Fitting a nanobody to an Hpt domain

The surface this nanobody covers is a mostly helical face of an Hpt domain-containing protein from Phaeodactylibacter sp., where methionines and aromatic rings lie among charged and polar side chains. All structures and effects on binding here are computed from predicted interfaces, not measured.

Target sequence: MQHRYIQLDYLEKMAGGDPKTRREMLQMLAEELEKSGARLKTLREEQNQQELQWLCHHLKSTLSFVGNEQLAKTNKGLEQLLQQKTDFEPLIPLLFQIENLITKALQELLRELKRN

Starting nanobody: EVQLVESGGGLVQPGGSLRLSCAASGRTSSIKSMAWYRQAPGKGRELVAGIIRGRIINYADSVKGRFTISRDNAKNTLYLQMNSLRPEDTAVYYCVAVTKKVTFSELNDPGDIDYWGQGTLVTVSS

Computed backbone of the complex, before any changes:
Amino acid sequence: MQHRYIQLDYLEKMAGGDPKTRREMLQMLAEELEKSGARLKTLREEQNQQELQWLCHHLKSTLSFVGNEQLAKTNKGLEQLLQQKTDFEPLIPLLFQIENLITKALQELLRELKRN
Amino acid sequence: EVQLVESGGGLVQPGGSLRLSCAASGRTSSIKSMAWYRQAPGKGRELVAGIIRGRIINYADSVKGRFTISRDNAKNTLYLQMNSLRPEDTAVYYCVAVTKKVTFSELNDPGDIDYWGQGTLVTVSS
């Protein structure tokens, strides 16, 4: 129980006890978080609501494996606001929160990968 | 070239079950990932379940615990067991294949899909 920002119970279940599958899932998850974090920052700076909505929608599966409930809830809330064509200003705090949580989760995933 | 042929769709009552099959043929050794997509009336295409890189299974939240994806490598056949069906599961279901390595997010993007089957209709009447 060395993690504050990830919870790997679902990932472990889906890996079925196979160490090779587990490592590949962790690697893929870290890769996805790195790409998505960078993409979120770019889209926030561009204020590209359409692409942000797409990204939030498609991150749901990734966030299920990350296991961070606050991150999943914030992503869902952001997706709902984007669907409502909300002004951009209310989105900014949620975007910074998601970007920070992704960064923290990524750091823990990378430490987990180094232990093997 | 890869061809994907779905079967097993039909009419079922809520709470019922169906099993979809997808036979892959052609250059099947080039396939890195396979998945099921669906498109409900008036809605976009959405990922239902996938097998990424031959071993990593992913499900949409709306089907977790009810649907099971599997593959028979000897027969090059992908399956989707659908249990506890609901009216919102009514859609055309597509078998898809990708020949490059993809992440969870990329498999969720229809634009990253290389091959689509013709689709099989599943109707769940309330």

Residues are numbered sequentially along each chain, not by an antibody scheme. Each variant is built on the baseline, the best design so far, and compared with it.

In the binder's CDR3 loop, Asn108 rests against target His58 and hydrogen-bonds to it through the loop's backbone. True or false: tyrosine in place of Asn108 would cost some binding. True, predicted binding falls sharply. No reliable docking emerges, so it is only an inference that the loop, as it stands, cannot accommodate the ring.

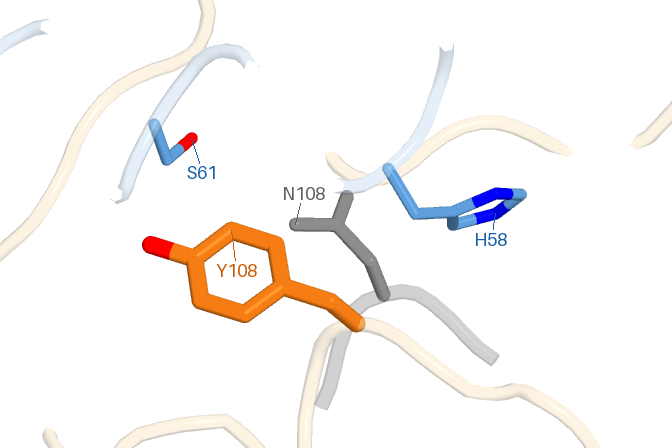
Tyrosine (orange) in place of binder Asn108 (gray), laid onto the earlier pose near target His58 and Ser61 (blue). Only one of the repeated predictions is pictured each time, with dashes for its possible hydrogen bonds; a bond that most other predictions lack is treated as absent in the text.

Nearby, binder Ser105 hydrogen-bonds to target Glu32 through both backbone and side chain. Is a variant with leucine in place of Ser105, plus tyrosine in place of Asn108 beside target His58, predicted to bind more strongly? No, it appears to bind more weakly. Its placement is uncertain, though the smaller loss suggests that leucine partly offsets the tyrosine's cost.

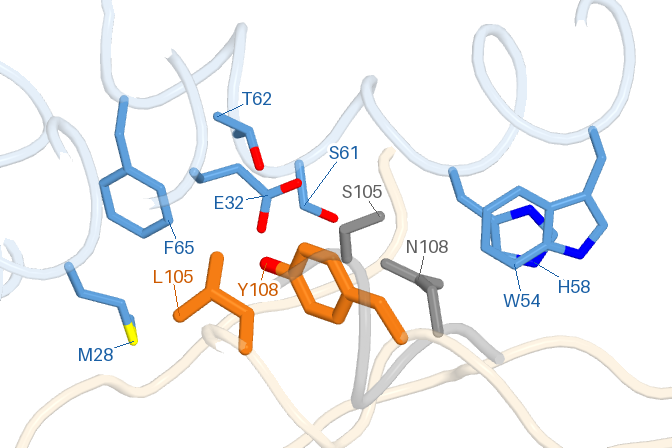
Leucine and tyrosine in place of binder Ser105 and Asn108, overlaid on the earlier pose near target Glu32, Trp54 and His58.

With proline in place of Asn108, the neighbor of target His58, is the binder expected to keep, gain or lose binding? It is likely to lose a great deal. The complex cannot be modelled with confidence. Proline restricts the backbone and removes its amide hydrogen, either of which might unsettle the loop.

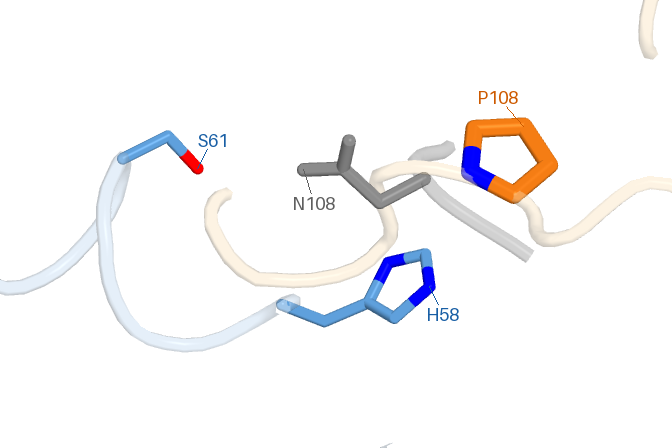
Proline in place of binder Asn108, with target His58 and Ser61.

In CDR2, binder Asn58 hydrogen-bonds to target Ser61. True or false: with valine in place of Asn58, the binder no longer binds as well as the baseline. False; it is predicted to bind about as well. Valine leans on target Phe65, apparently an even trade of polar for nonpolar contact. The starting design remains the baseline.

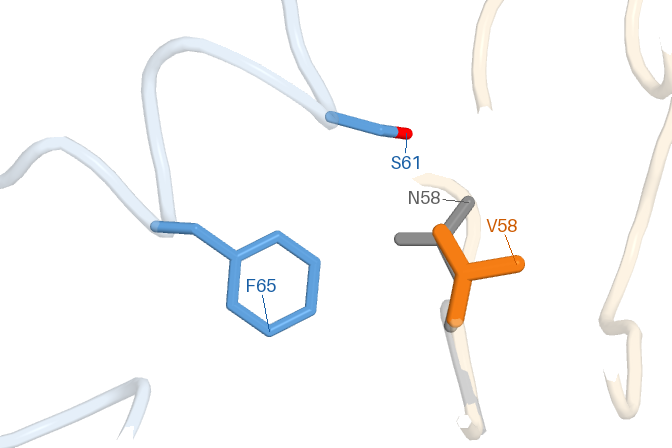
Valine in place of binder Asn58, with target Ser61 and Phe65.

Binder Glu106, in CDR3, only grazes target Lys35. Is tyrosine in place of Glu106 an upgrade? No, it is a large predicted downgrade, with no dependable bound arrangement. So faint a contact hardly explains the loss, although attraction between opposite charges may contribute.

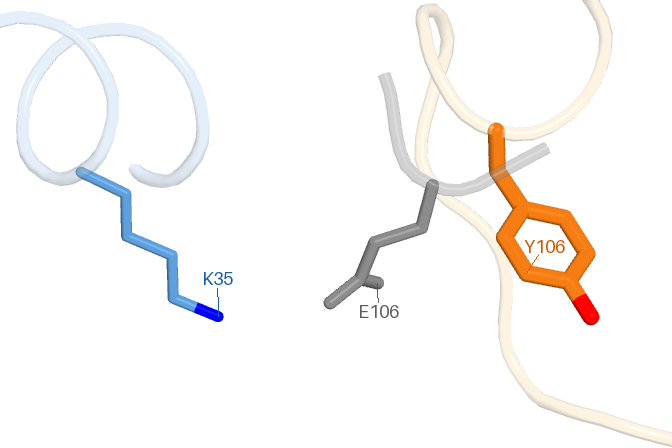
Tyrosine in place of binder Glu106, with target Lys35.

Binder Tyr59, in CDR2, lies against target Met14. True or false: leucine in place of Tyr59 would sacrifice binding. True, much of the predicted binding is lost. The variant has no clear placement; perhaps a branched side chain cannot replace the flat ring against methionine or in supporting the loop.

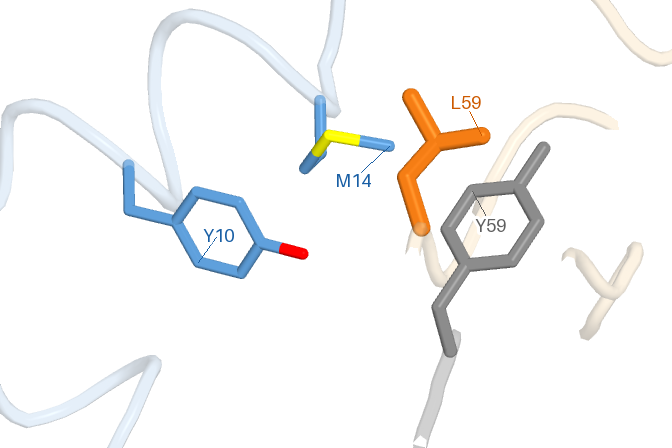
Leucine in place of binder Tyr59, with target Tyr10 and Met14.

Is the variant with leucine in place of Asn58, the hydrogen-bond partner of target Ser61, predicted to bind more strongly? Yes, it appears to, and it becomes the baseline. Like valine, leucine meets target Phe65. Its longer reach may give a snugger nonpolar fit, which would explain why valine only breaks even.

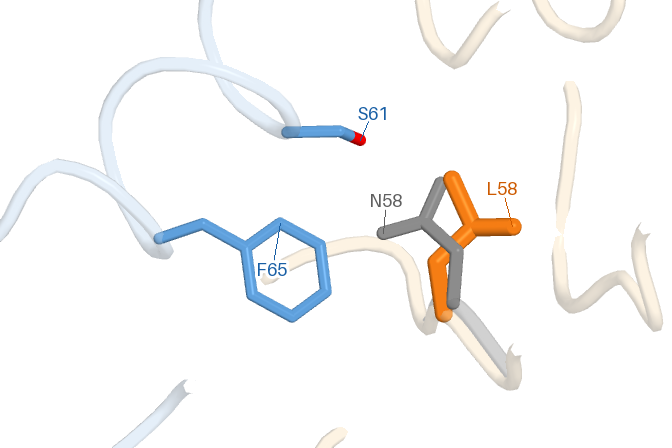
Leucine in place of binder Asn58, with target Ser61 and Phe65.

Binder Phe104, in CDR3, nestles among target Met28, Leu29 and Phe65, while binder Asn108 hydrogen-bonds to target His58. Should leucine in place of Phe104, together with tyrosine in place of Asn108, be expected to keep, gain or lose binding? A heavy loss is likely. No trustworthy complex results. Leucine may underfill the hydrophobic patch, but the two swaps' effects cannot be separated.

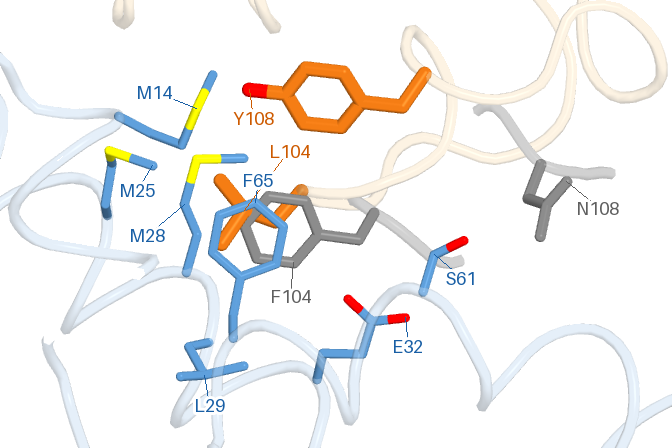
Leucine and tyrosine in place of binder Phe104 and Asn108, with target Met28, Leu29, Ser61 and Phe65.

Binder Pro110, in CDR3, just brushes target His58. True or false: with threonine in place of Pro110, binding falls short of the baseline. False; predicted binding is about the same, and the swap is not kept. Threonine makes no lasting target contact, suggesting a peripheral position.

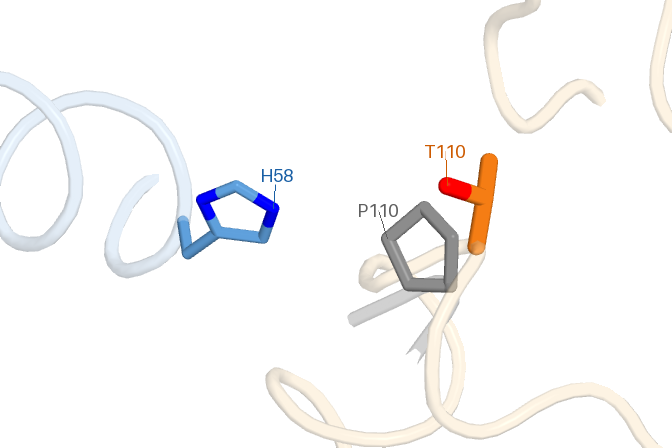
Threonine in place of binder Pro110, with target His58.

Is arginine in place of Phe104, the ring against target Met28, Leu29 and Phe65, an upgrade? No, the prediction is a steep downgrade. The binder finds no convincing seat, plausibly because burying a charge among nonpolar side chains is costly.

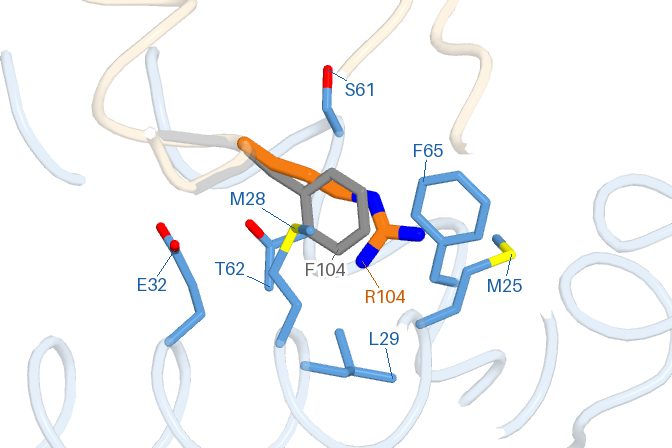
Arginine in place of binder Phe104, overlaid on the earlier pose near target Met28, Leu29 and Phe65.

Binder Ser105 hydrogen-bonds to target Glu32, whereas Asp112, also in CDR3, has no consistent target partner. True or false: leucine in place of Ser105 with asparagine in place of Asp112 would cost binding. False; predicted binding improves, and both swaps join Leu58 in the baseline.

Leu105 keeps the backbone bond to target Glu32 and settles against target Trp54, Leu55 and His58. Binder Leu58 now touches target Ser61 and binder Thr103 touches target Glu31, while binder Asn108 loses its backbone bond to target His58. Added hydrophobic burial is a plausible cause, but removing the charge at binder position 112 may also matter, and neither swap is tested alone.

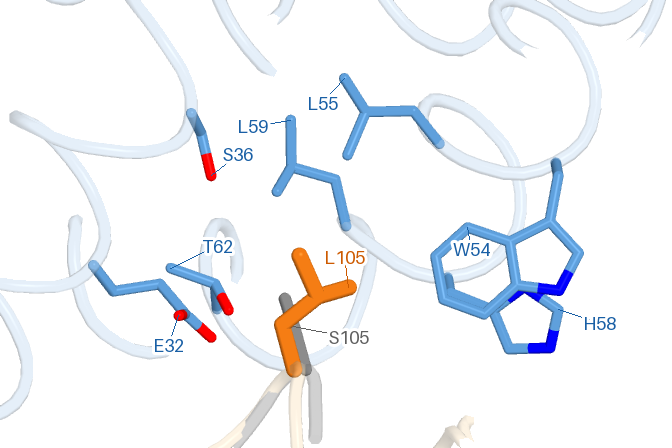
Leucine in place of binder Ser105, with target Glu32, Trp54, Leu55 and His58.

Binder Arg55, in CDR2, forms a salt bridge with target Glu24 and touches target Thr21 and the like-charged Lys20. Is glutamine in place of Arg55 predicted to strengthen binding? No, it appears comparable, so arginine stays. Glutamine touches only target Lys20. Among other shifts, binder Arg53 gains a salt bridge to target Glu31, while binder Ile52, Ile57 and Leu58 lose contacts. Relieved repulsion may roughly balance lost attraction.

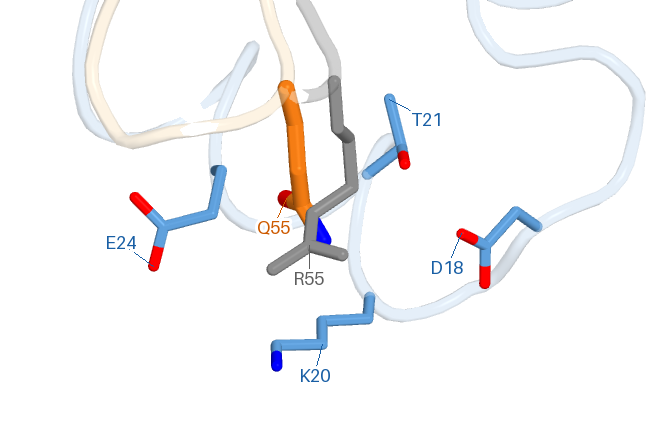
Glutamine in place of binder Arg55, with target Asp18, Lys20, Thr21 and Glu24.

Binder Leu105 contacts target Glu32, Trp54, Leu55 and His58, and binder Asn108 also touches that histidine. Is a variant with glycine in place of Leu105 and proline in place of Asn108 expected to keep, gain or lose binding? It is likely to lose much of it, and its docking is unresolved. Glycine removes a hydrophobic side chain and proline constrains the loop; either or both could be responsible.

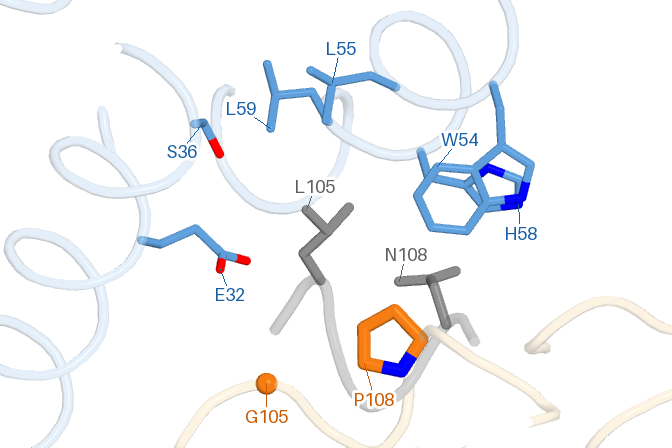
Glycine and proline in place of binder Leu105 and Asn108, overlaid on the earlier pose near target Glu32, Trp54, Leu55 and His58.

Binder Thr103, in CDR3, touches target Glu31 and hydrogen-bonds to target Glu32. True or false: with tyrosine in place of Thr103, the binder no longer matches the baseline. True, it is predicted to bind far less well. Tyrosine lies against target Met28 and Glu31, and its hydrogen bond goes to Glu31 instead of Glu32. Binder Glu106 loses a salt bridge to target Lys35, and binder Leu58 parts from target Ser61, suggesting that the bulky ring displaces the wider interface.

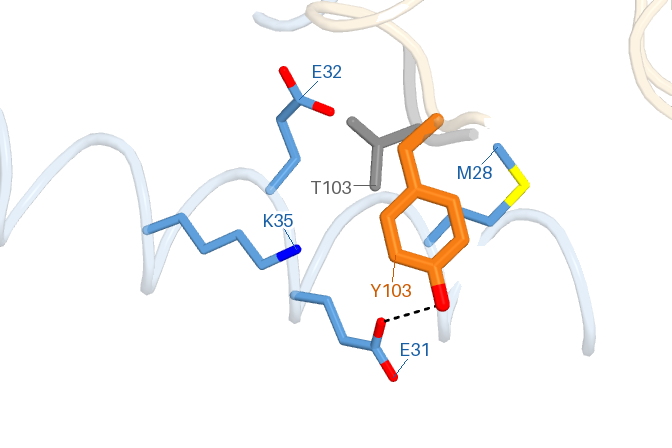
Tyrosine in place of binder Thr103, with target Met28, Glu31, Glu32 and Lys35.

In the current baseline, binder Asn108 simply rests on target His58. Is tyrosine in place of Asn108 an upgrade? Yes, it is a predicted upgrade, and it is kept. The ring lies against target Trp54 and His58 and hydrogen-bonds to target Ser61. Elsewhere, binder Arg53 pairs with target Glu31, binder Arg55 switches its salt bridge from target Glu24 to Asp18, and binder Ile52 and Ile57 lose contacts.

This same swap lowers predicted binding in the starting design, even alongside Leu105. The difference therefore seems to depend on binder Leu58, Asn112 or both, perhaps through how the loops sit.

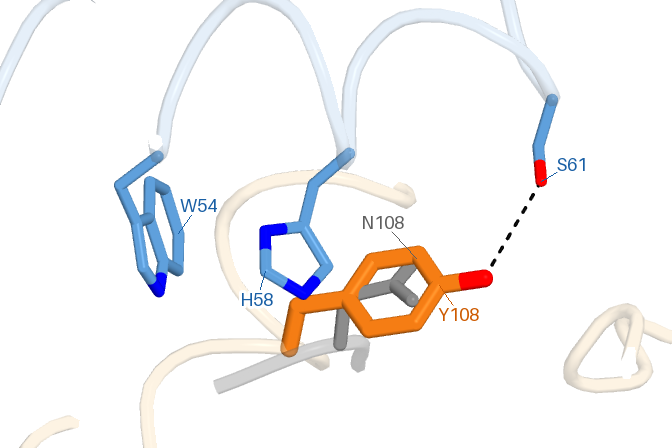
Tyrosine in place of binder Asn108, with target Trp54, His58 and Ser61.

That variant is the best overall, carrying Leu58, Leu105, Tyr108 and Asn112. Its interface is confidently modelled, and its predicted binding far exceeds that of the starting design.

Final nanobody: EVQLVESGGGLVQPGGSLRLSCAASGRTSSIKSMAWYRQAPGKGRELVAGIIRGRIILYADSVKGRFTISRDNAKNTLYLQMNSLRPEDTAVYYCVAVTKKVTFLELYDPGNIDYWGQGTLVTVSS

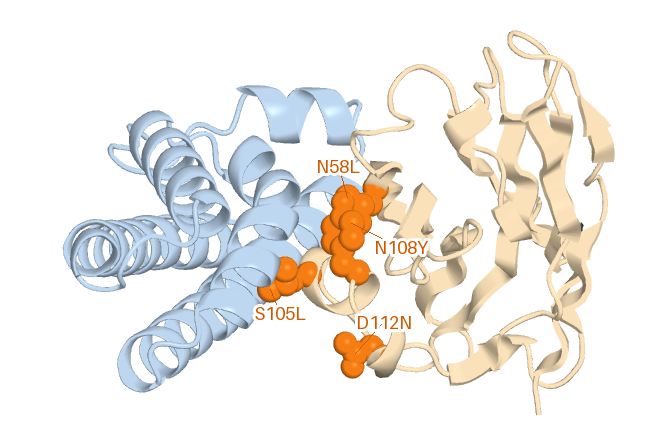
The final complex, with the target pale blue, the binder pale orange and the changed side chains as orange spheres.

The predictions favor an interface carried mainly by the binder's CDR3. Position 103 suits a small hydrogen-bonding side chain facing target Glu32, and 104 an aromatic ring against target Met28 and Phe65. Leucine at binder position 105 covers target Trp54, Leu55 and His58, while glutamate at 106 pairs with target Lys35. Tyrosine at binder position 108 is favored with the other retained swaps present. In CDR2, the favored design has leucine at 58, Ile56 against target Met25 and Met28, and Arg53 near target Glu31.

Binder positions 55 and 110 tolerate the polar swaps tried. The predictions disfavor a bulky ring at 103 or 106, a positive charge at 104, proline at 108, and leucine at 59. They also suggest retrying a rejected swap once the binder around it has changed.